# Antibody recognition of a heavy-metal-associated domain-containing protein

The target is a heavy-metal-associated domain-containing protein from Pseudomonadota.

Target sequence: MLRMFLLLNALLALTGCDAGGPEATSQIAPQAVARTVEIELSVPGMTCPACPITVRKALEAVPGVGAVEVDFDHKTARVRYDPDRATPEQLLQATANAGYPAQPVLANRTGESP

Starting antibody Fv, with VH and VL each numbered sequentially: VH: EVQLQQSGAELVKPGASVKLSCTASGFIIYFYYIHWVKQRPEQGLEWIGRIYQQIGELKYDPKFQGKATITADTSSNTAYLQLSSLTSEDTAVYYCARLKPISYWGQGTTLTVSS VL: DIVLTQSQKFMSTSVGDRVSVTCKASQNVGTSLAWYQQKPGQSPKALIYSASNRHSGVPDRFTGSGSGTDFTLTISNVQSEDLAEYFCQQSYSDPWTFGGGTKLEIK

The predicted pose of the binder on its target:
């Protein structure tokens, strides 16, 4: 199905010489598969309206953290992180250093007696 | 200090089963891959498989399917390797390891299968 | 399975020398290659991750290099405590595999 090859001529010739670095697609490397996991933290000390902001910022500052969702009503934080770059111990230390000691919430409880 | 403490040496007869243990201190195994590795002098290091409870992952090298069973108990912070239908080929040192983000290895458990 | 070949099974060197241990992968593994040291009677100890990154506490005389299929562990200024077997290991795909090892003897 040949259609519209002639379009290319007019637009690209002179204005298409913007030598801005295209995205770095010119260097093909094996794709590293970034993986993330999610941990839920209990943060019982979040008792004030500003507490969630402090907790989120402390967690986001840890290298390897991608996303933080804080639930003030349930006093929890869900943290998505790269397990090759961050550890639960680093997350717990970050919230403790910010004044909000936390504990991990383990998901396997019902039907899988620990 | 992060440690992986493995159970003691085992001497067992062919056809039996054995369950090796690996207890972690300094971290909670629920949040990490725990790997099992077999070492024999002529075969080198062979990856058996891994468990990661947080994401429900359990993987084996196909060579060990049906031979090895990897489990973990979060309440005791212990991973296990069960080996069934033992033969002389199962005589080896077995390691548990947390390999990422920082590598820690247990001291190894020597299993001897002898009639 | 990705096969890792360490072509020299045994190497002999002297204190102060530079030695290079090679590892060739049967497929492109990018930089998903680690190096381990195992001293006699001990469990493996990680030296290098992601082909070239030194683990904490590992002396800077240990250097990893390469990507794709060809990897090298270089030990400069070899010390007597470097008597060990050295293994490469790939984590690019399951099953994870190890090289056959290179035993380094210090004269």
């Amino acid at each position: 199905m040949l259609r519209m090859f002639l379009l290319l001529n007019a637009l690209l010739a002179l204005t298409g010489c913007d030598a801005g670095g295209p995205e770095a697609t010119s260097q093909i490397a094996p794709q590293a598969v970034a993986r993330t996991v999610e941990i839920e933290l209990s943060v019982p000390g979040m008792t004030c309206p500003a507490c969630p902001i402090t907790v989120r910022k402390a967690l986001e500052a840890v290298p390897g953290v991608g996303a933080v969702e804080v639930d003030f009503d349930h006093k929890t934080a869900r943290v998505r992180y790269d397990p090759d770059r961050a550890t639960p111990e680093q997350l717990l230390q970050a919230t403790a250093n910010a004044g909000y000691p936390a504990q991990p919430v383990l998901a396997n409880r019902t039907g899988e007696s620990p | 200090e992060v440690q992986l403490q493995q159970s003691g040496a085992e001497l067992v007869k062919p056809g039996a089963s054995v369950k090796l243990s690996c207890t972690a201190s300094g971290f909670i195994i629920y949040f990490y891959y725990i790997h099992w590795v077999k070492q024999r002098p002529e075969q080198g290091l062979e990856w058996i498989g891994r468990i990661y409870q947080q994401i429900g992952e359990l993987k084996y090298d196909p060579k060990f399917q049906g031979k090895a069973t990897i489990t973990a108990d979060t309440s005791s912070n212990t991973a296990y390797l069960q080996l069934s239908s033992l033969t002389s080929e199962d005589t080896a040192v077995y390691y548990c390891a947390r390999l990422k983000p920082i590598s820690y290895w247990g001291q190894g458990t020597t299993l001897t299968v002898s009639s | 399975d990705i096969v890792l070949t360490q072509s020299q099974k045994f190497m002999s060197t002297s204190v102060g020398d530079r030695v290079s241990v090679t590892c060739k992968a049967s497929q492109n593994v990018g930089t998903s290659l680690a190096w381990y040291q195992q001293k006699p009677g001990q469990s493996p100890k990680a030296l290098i991750y992601s082909a070239s990154n030194r683990h904490s506490g590992v002396p800077d005389r240990f250097t990893g290099s390469g990507s794709g299929t060809d990897f090298t562990l270089t030990i400069s200024n070899v010390q007597s405590e470097d008597l060990a077997e050295y293994f490469c290991q790939q984590s690019y795909s399951d099953p994870w595999t190890f090289g056959g090892g290179t035993k380094l003897e210090i004269k």

All structures and binding effects described here are computed predictions, and none has been measured.

## VH CDR2 and the strand at target V37

The first candidate changes Y to F at position 52 of VH, where the tyrosine rests against target V37. This replacement is predicted to improve binding and is kept. Phenylalanine retains V37 and also reaches target P83, suggesting that a ring without a polar hydroxyl better suits these nonpolar neighbors.

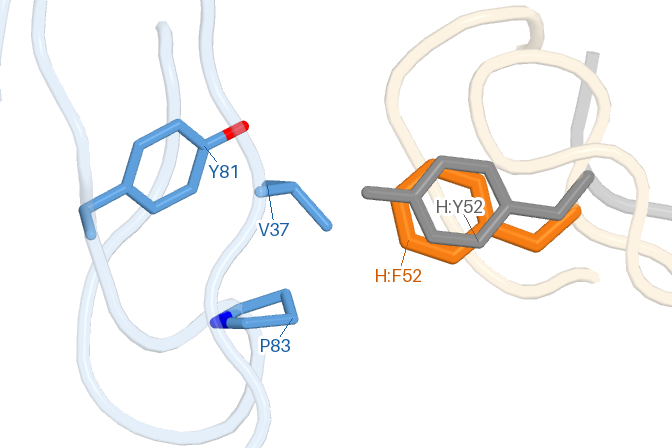
VH Y to F at position 52 beside target V37, Y81 and P83, with the old side chain gray, the new one orange and target residues blue. The close-ups each come from a single predicted structure, whose polar contacts are dashed; the text counts only contacts that most of the models share.

Nearby, VH E57 forms a salt bridge with target R35. With E to W at position 57, the candidate comes out about level with the best design so far, so glutamate stays. Tryptophan lies against target R35 and V37, and the surface it buries may roughly repay the lost charge pair.

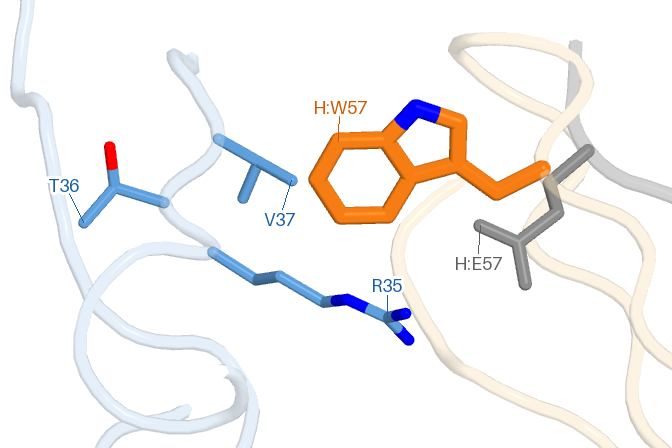
VH E to W at position 57, with target R35, T36 and V37.

## The VL loops and target P30

VL Y92, in CDR3, contacts target P30. Changing Y to F at position 92 makes little difference to the prediction and is not adopted. Phenylalanine touches target Q31 and A32 as well as P30, so a wider contact need not bring an advantage.

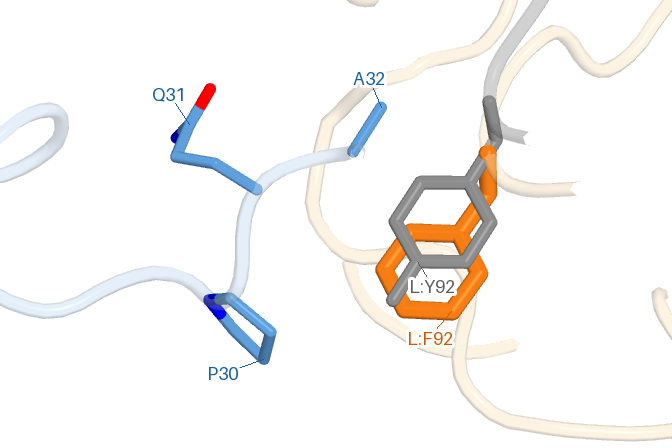
VL Y to F at position 92, with target P30, Q31 and A32.

The same target proline meets VL N28 in CDR1. After N to I at position 28, predicted binding is essentially unchanged, and asparagine is retained. Isoleucine makes no lasting target contact, which suggests that the original one contributes little.

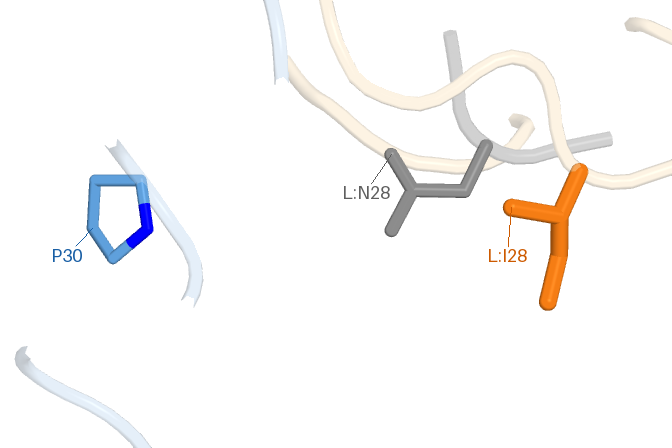
VL N to I at position 28, with target P30.

## VH CDR1 and the other contact loops

One candidate combines three VH replacements: F to L at position 27, F to M at position 31 and I to R at position 55. F27 only grazes target E89, F31 nestles among target I39, P88, P104 and L106, and I55 leans on target V37. The combination is strongly disfavored by the calculation and is discarded. No reliable bound arrangement emerges. Losing a ring from a hydrophobic cluster could be responsible, as could adding positive charge near target R35, but the effects cannot be separated.

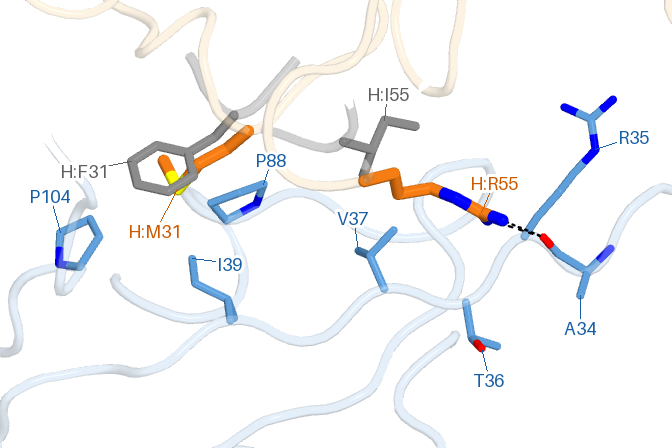
VH F to M at position 31 and I to R at position 55, with target residues including R35, V37, I39, P88 and P104.

VH G26 makes only glancing contact with target E89. Changing G to Y at position 26 neither helps nor harms the modelled interface appreciably, and glycine remains. The added ring finds no stable partner on the target.

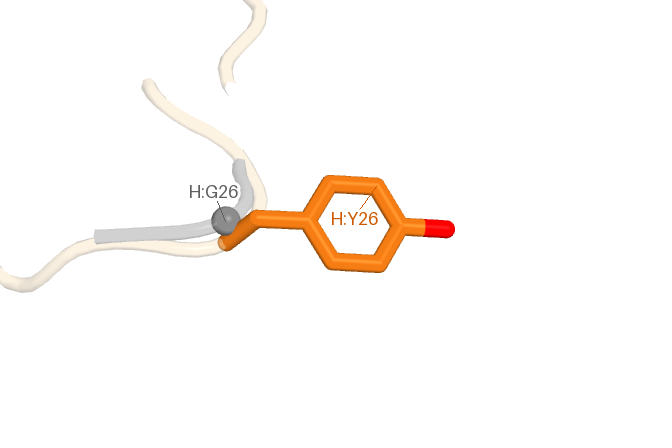
VH G to Y at position 26, with the old binder superimposed on the new pose.

Another candidate joins F to Y at position 27 and K to H at position 100 in VH with Y to R at position 92 in VL. The original residues respectively brush target E89, lie against target D84 and contact target P30. This candidate comes out far behind in the prediction and is dropped. Its placement is too uncertain to reveal new contacts. Histidine, shorter than lysine and mostly neutral, may be a poor partner for D84, although either of the other replacements could contribute.

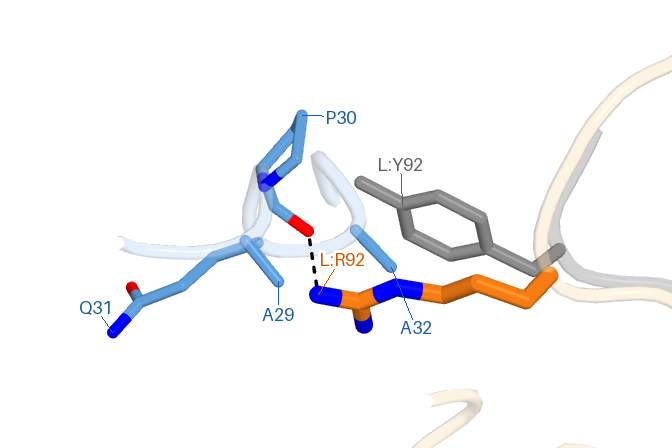
VL Y to R at position 92, with target A29, P30, Q31 and A32.

VH Y30 sits against target L106 and hydrogen-bonds to the backbone of target N108. The calculation treats Y to I at position 30 as roughly neutral, and tyrosine stays. Isoleucine has no persistent target contact, the binder shifts, and VH Q54 loses its hydrogen bond to the backbone of target E38. The contacts do not explain why these losses cost so little.

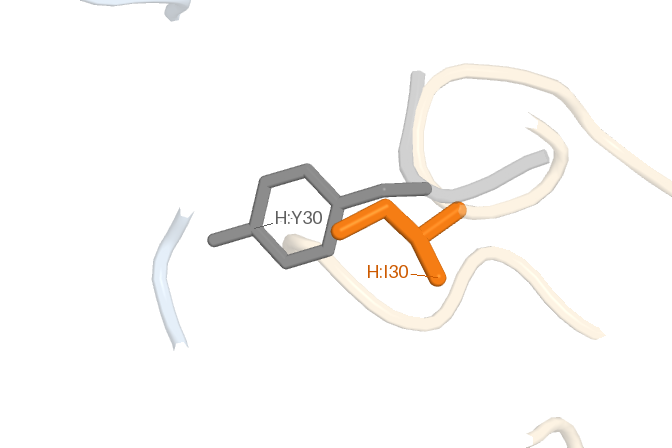
VH Y to I at position 30, with the old binder superimposed on the new pose.

VH I28 only just reaches target L106. A candidate with I to M at position 28 roughly ties with the best design so far and is not carried forward. The longer, flexible methionine settles against L106, but the fuller contact may be offset by the cost of ordering its side chain.

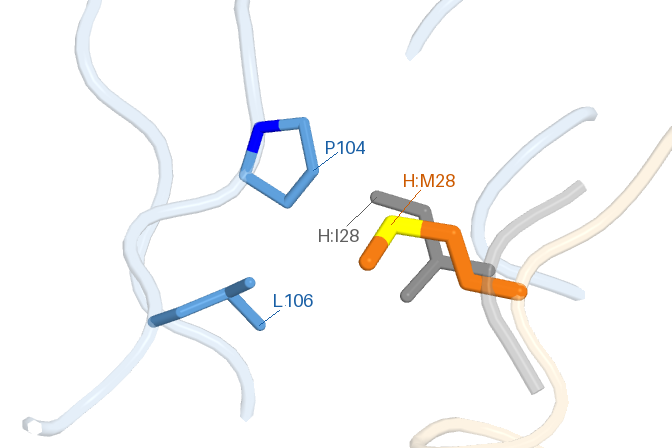
VH I to M at position 28, with target P104 and L106.

## VH CDR3 and VL CDR1

In VH CDR3, L99 has no consistent contact with the target. With L to D at position 99, the modelled interface improves, giving a new best design so far. Aspartate makes no steady contact either, but the binder shifts. Target D84 gains a hydrogen bond from VH Y33 and a salt bridge with VH K100. VH Y32 now hydrogen-bonds to the backbone of target E89 instead of its side chain, while VH Y32 and P101 both lose their packing against target T87. The benefit therefore seems indirect, perhaps arising from a loop position that better engages D84.

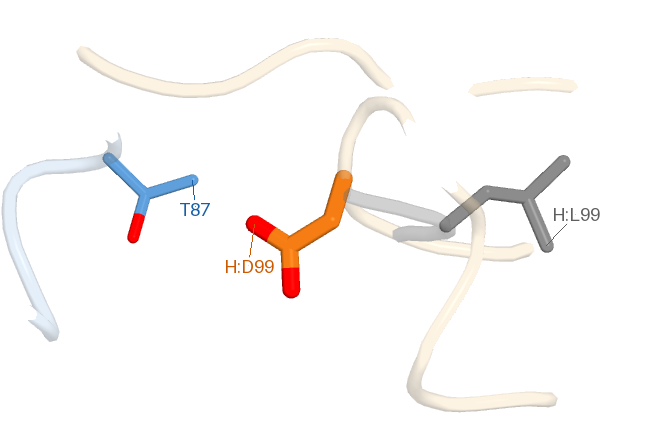
VH L to D at position 99, with target T87 and the old binder superimposed on the new pose.

VL S32 also lacks a regular partner on the target. Changing S to E at position 32 is predicted to impair binding severely, and the candidate is set aside. The complex cannot be modelled with confidence. Glutamate adds both length and charge, but no identified contact accounts for the loss.

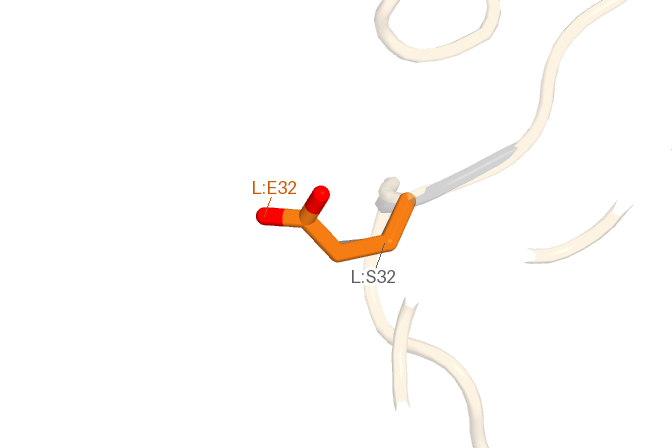
VL S to E at position 32, with the variant overlaid on the earlier design's pose.

## The nonpolar surface around target P83 and P88

In the best design so far, VH F52 rests on target P83. With F to I at position 52, the modelled interface deteriorates sharply, so phenylalanine is retained. No dependable pose is found. Since both tyrosine and phenylalanine are accommodated here, the site probably needs a flat aromatic ring that a branched aliphatic chain cannot imitate.

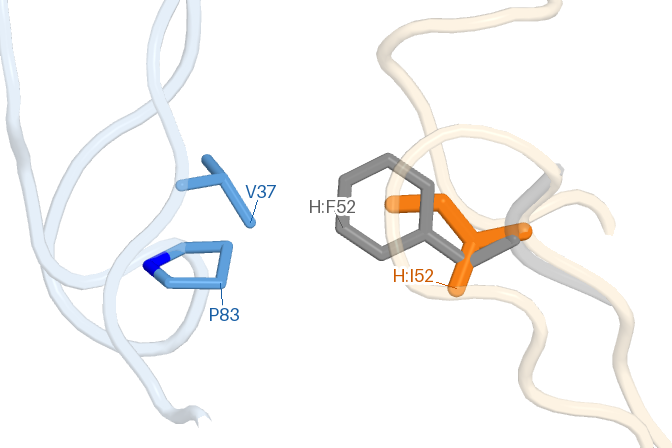
VH F to I at position 52, overlaid on the earlier design's pose, with target V37 and P83.

VH F31 still sits among target I39, P88, P104 and L106. The single replacement of F to V at position 31 falls far behind in the prediction and is rejected. The binder's position becomes uncertain, plausibly because valine is too short to span this hydrophobic patch. The result fits the earlier loss with methionine here, without proving that methionine causes it.

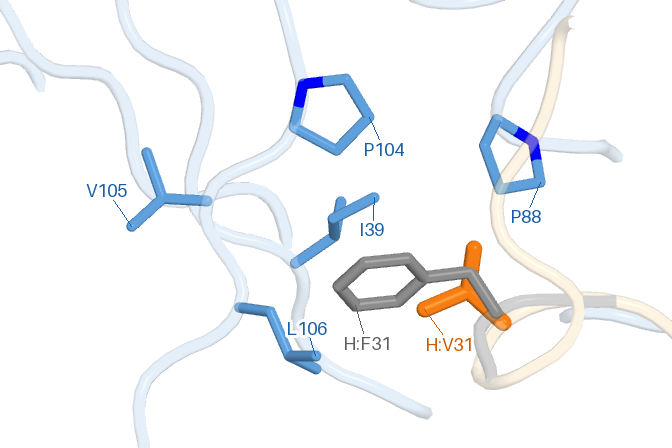
VH F to V at position 31, overlaid on the earlier design's pose, with target I39, P88, P104, V105 and L106.

## Loop positions outside the contact surface

A VL candidate combines T to N at position 31, S to E at position 32 and W to Y at position 96. None of the original residues touches the target consistently. The set is favored by the calculation, and all three are kept. The new residues make no steady target contact either, leaving the gain unexplained. No one replacement can take the credit, but the glutamate that is strongly disfavored alone is evidently acceptable in this company.

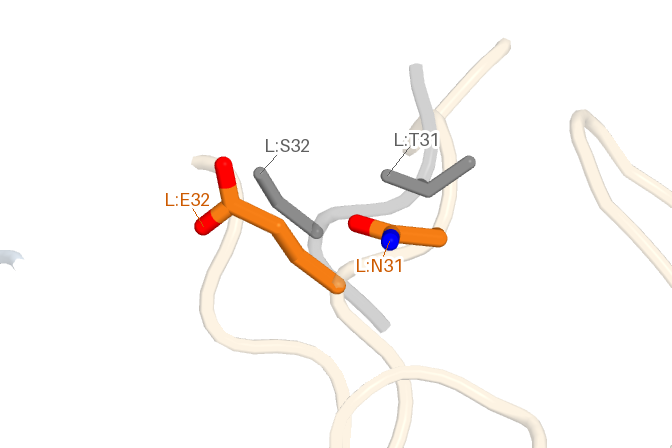
VL T to N at position 31 and S to E at position 32.

VH P101 has no stable target contact at this stage. Changing P to I at position 101 comes out ahead in the prediction and is adopted. Isoleucine likewise has no lasting partner on the target. VH K100 stops packing against target D84 while keeping its salt bridge, and VH D99 comes close to the similarly charged target E89. Neither change explains the gain, which might instead reflect release of proline's constraint on the loop backbone.

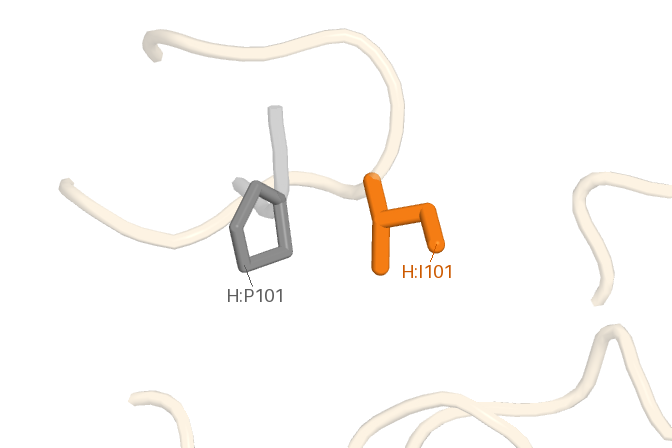
VH P to I at position 101.

## The interface as a whole

The best design overall carries F52, D99 and I101 in VH and N31, E32 and Y96 in VL. It comes out far ahead of the starting design in the prediction, with a confidently modelled interface.

Its sequence: VH: EVQLQQSGAELVKPGASVKLSCTASGFIIYFYYIHWVKQRPEQGLEWIGRIFQQIGELKYDPKFQGKATITADTSSNTAYLQLSSLTSEDTAVYYCARDKIISYWGQGTTLTVSS VL: DIVLTQSQKFMSTSVGDRVSVTCKASQNVGNELAWYQQKPGQSPKALIYSASNRHSGVPDRFTGSGSGTDFTLTISNVQSEDLAEYFCQQSYSDPYTFGGGTKLEIK

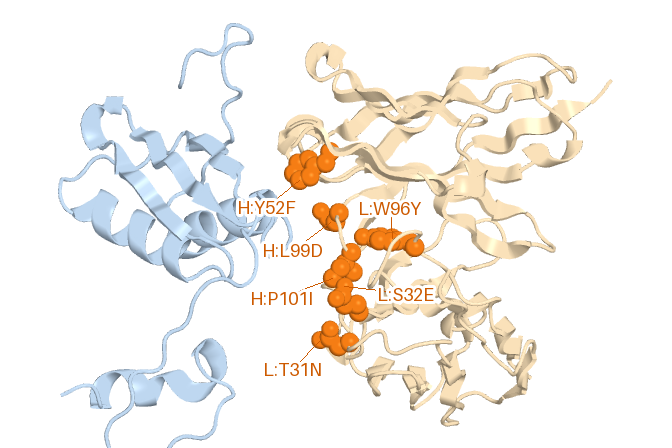
The whole final complex, with the target pale blue, the binder pale orange and side chains that differ from the start as orange spheres.

The predictions favor a binder that covers this target's nonpolar patches with VH aromatic rings: phenylalanine at position 31 against target I39, P88 and L106, and phenylalanine at position 52 against target P83. VH I28 and Y30 add cover around target L106, at positions more tolerant of replacement.

Around these rings, the favored design supplies complementary charges and hydrogen bonds. VH K100 and Y33 engage target D84, VH R98, Y32 and Y104 engage target E89, and VH Q54 bonds to the backbone of target E38. VH E57 pairs with target R35, although tryptophan serves about as well.

The calculations argue against smaller aliphatic residues at VH positions 31 and 52, and against glutamate introduced alone at VL position 32. Extra contact around target P30 earns little. They instead favor aspartate at VH 99, isoleucine at VH 101 and the three VL replacements as a set, all of which appear to act without steady contact with the target.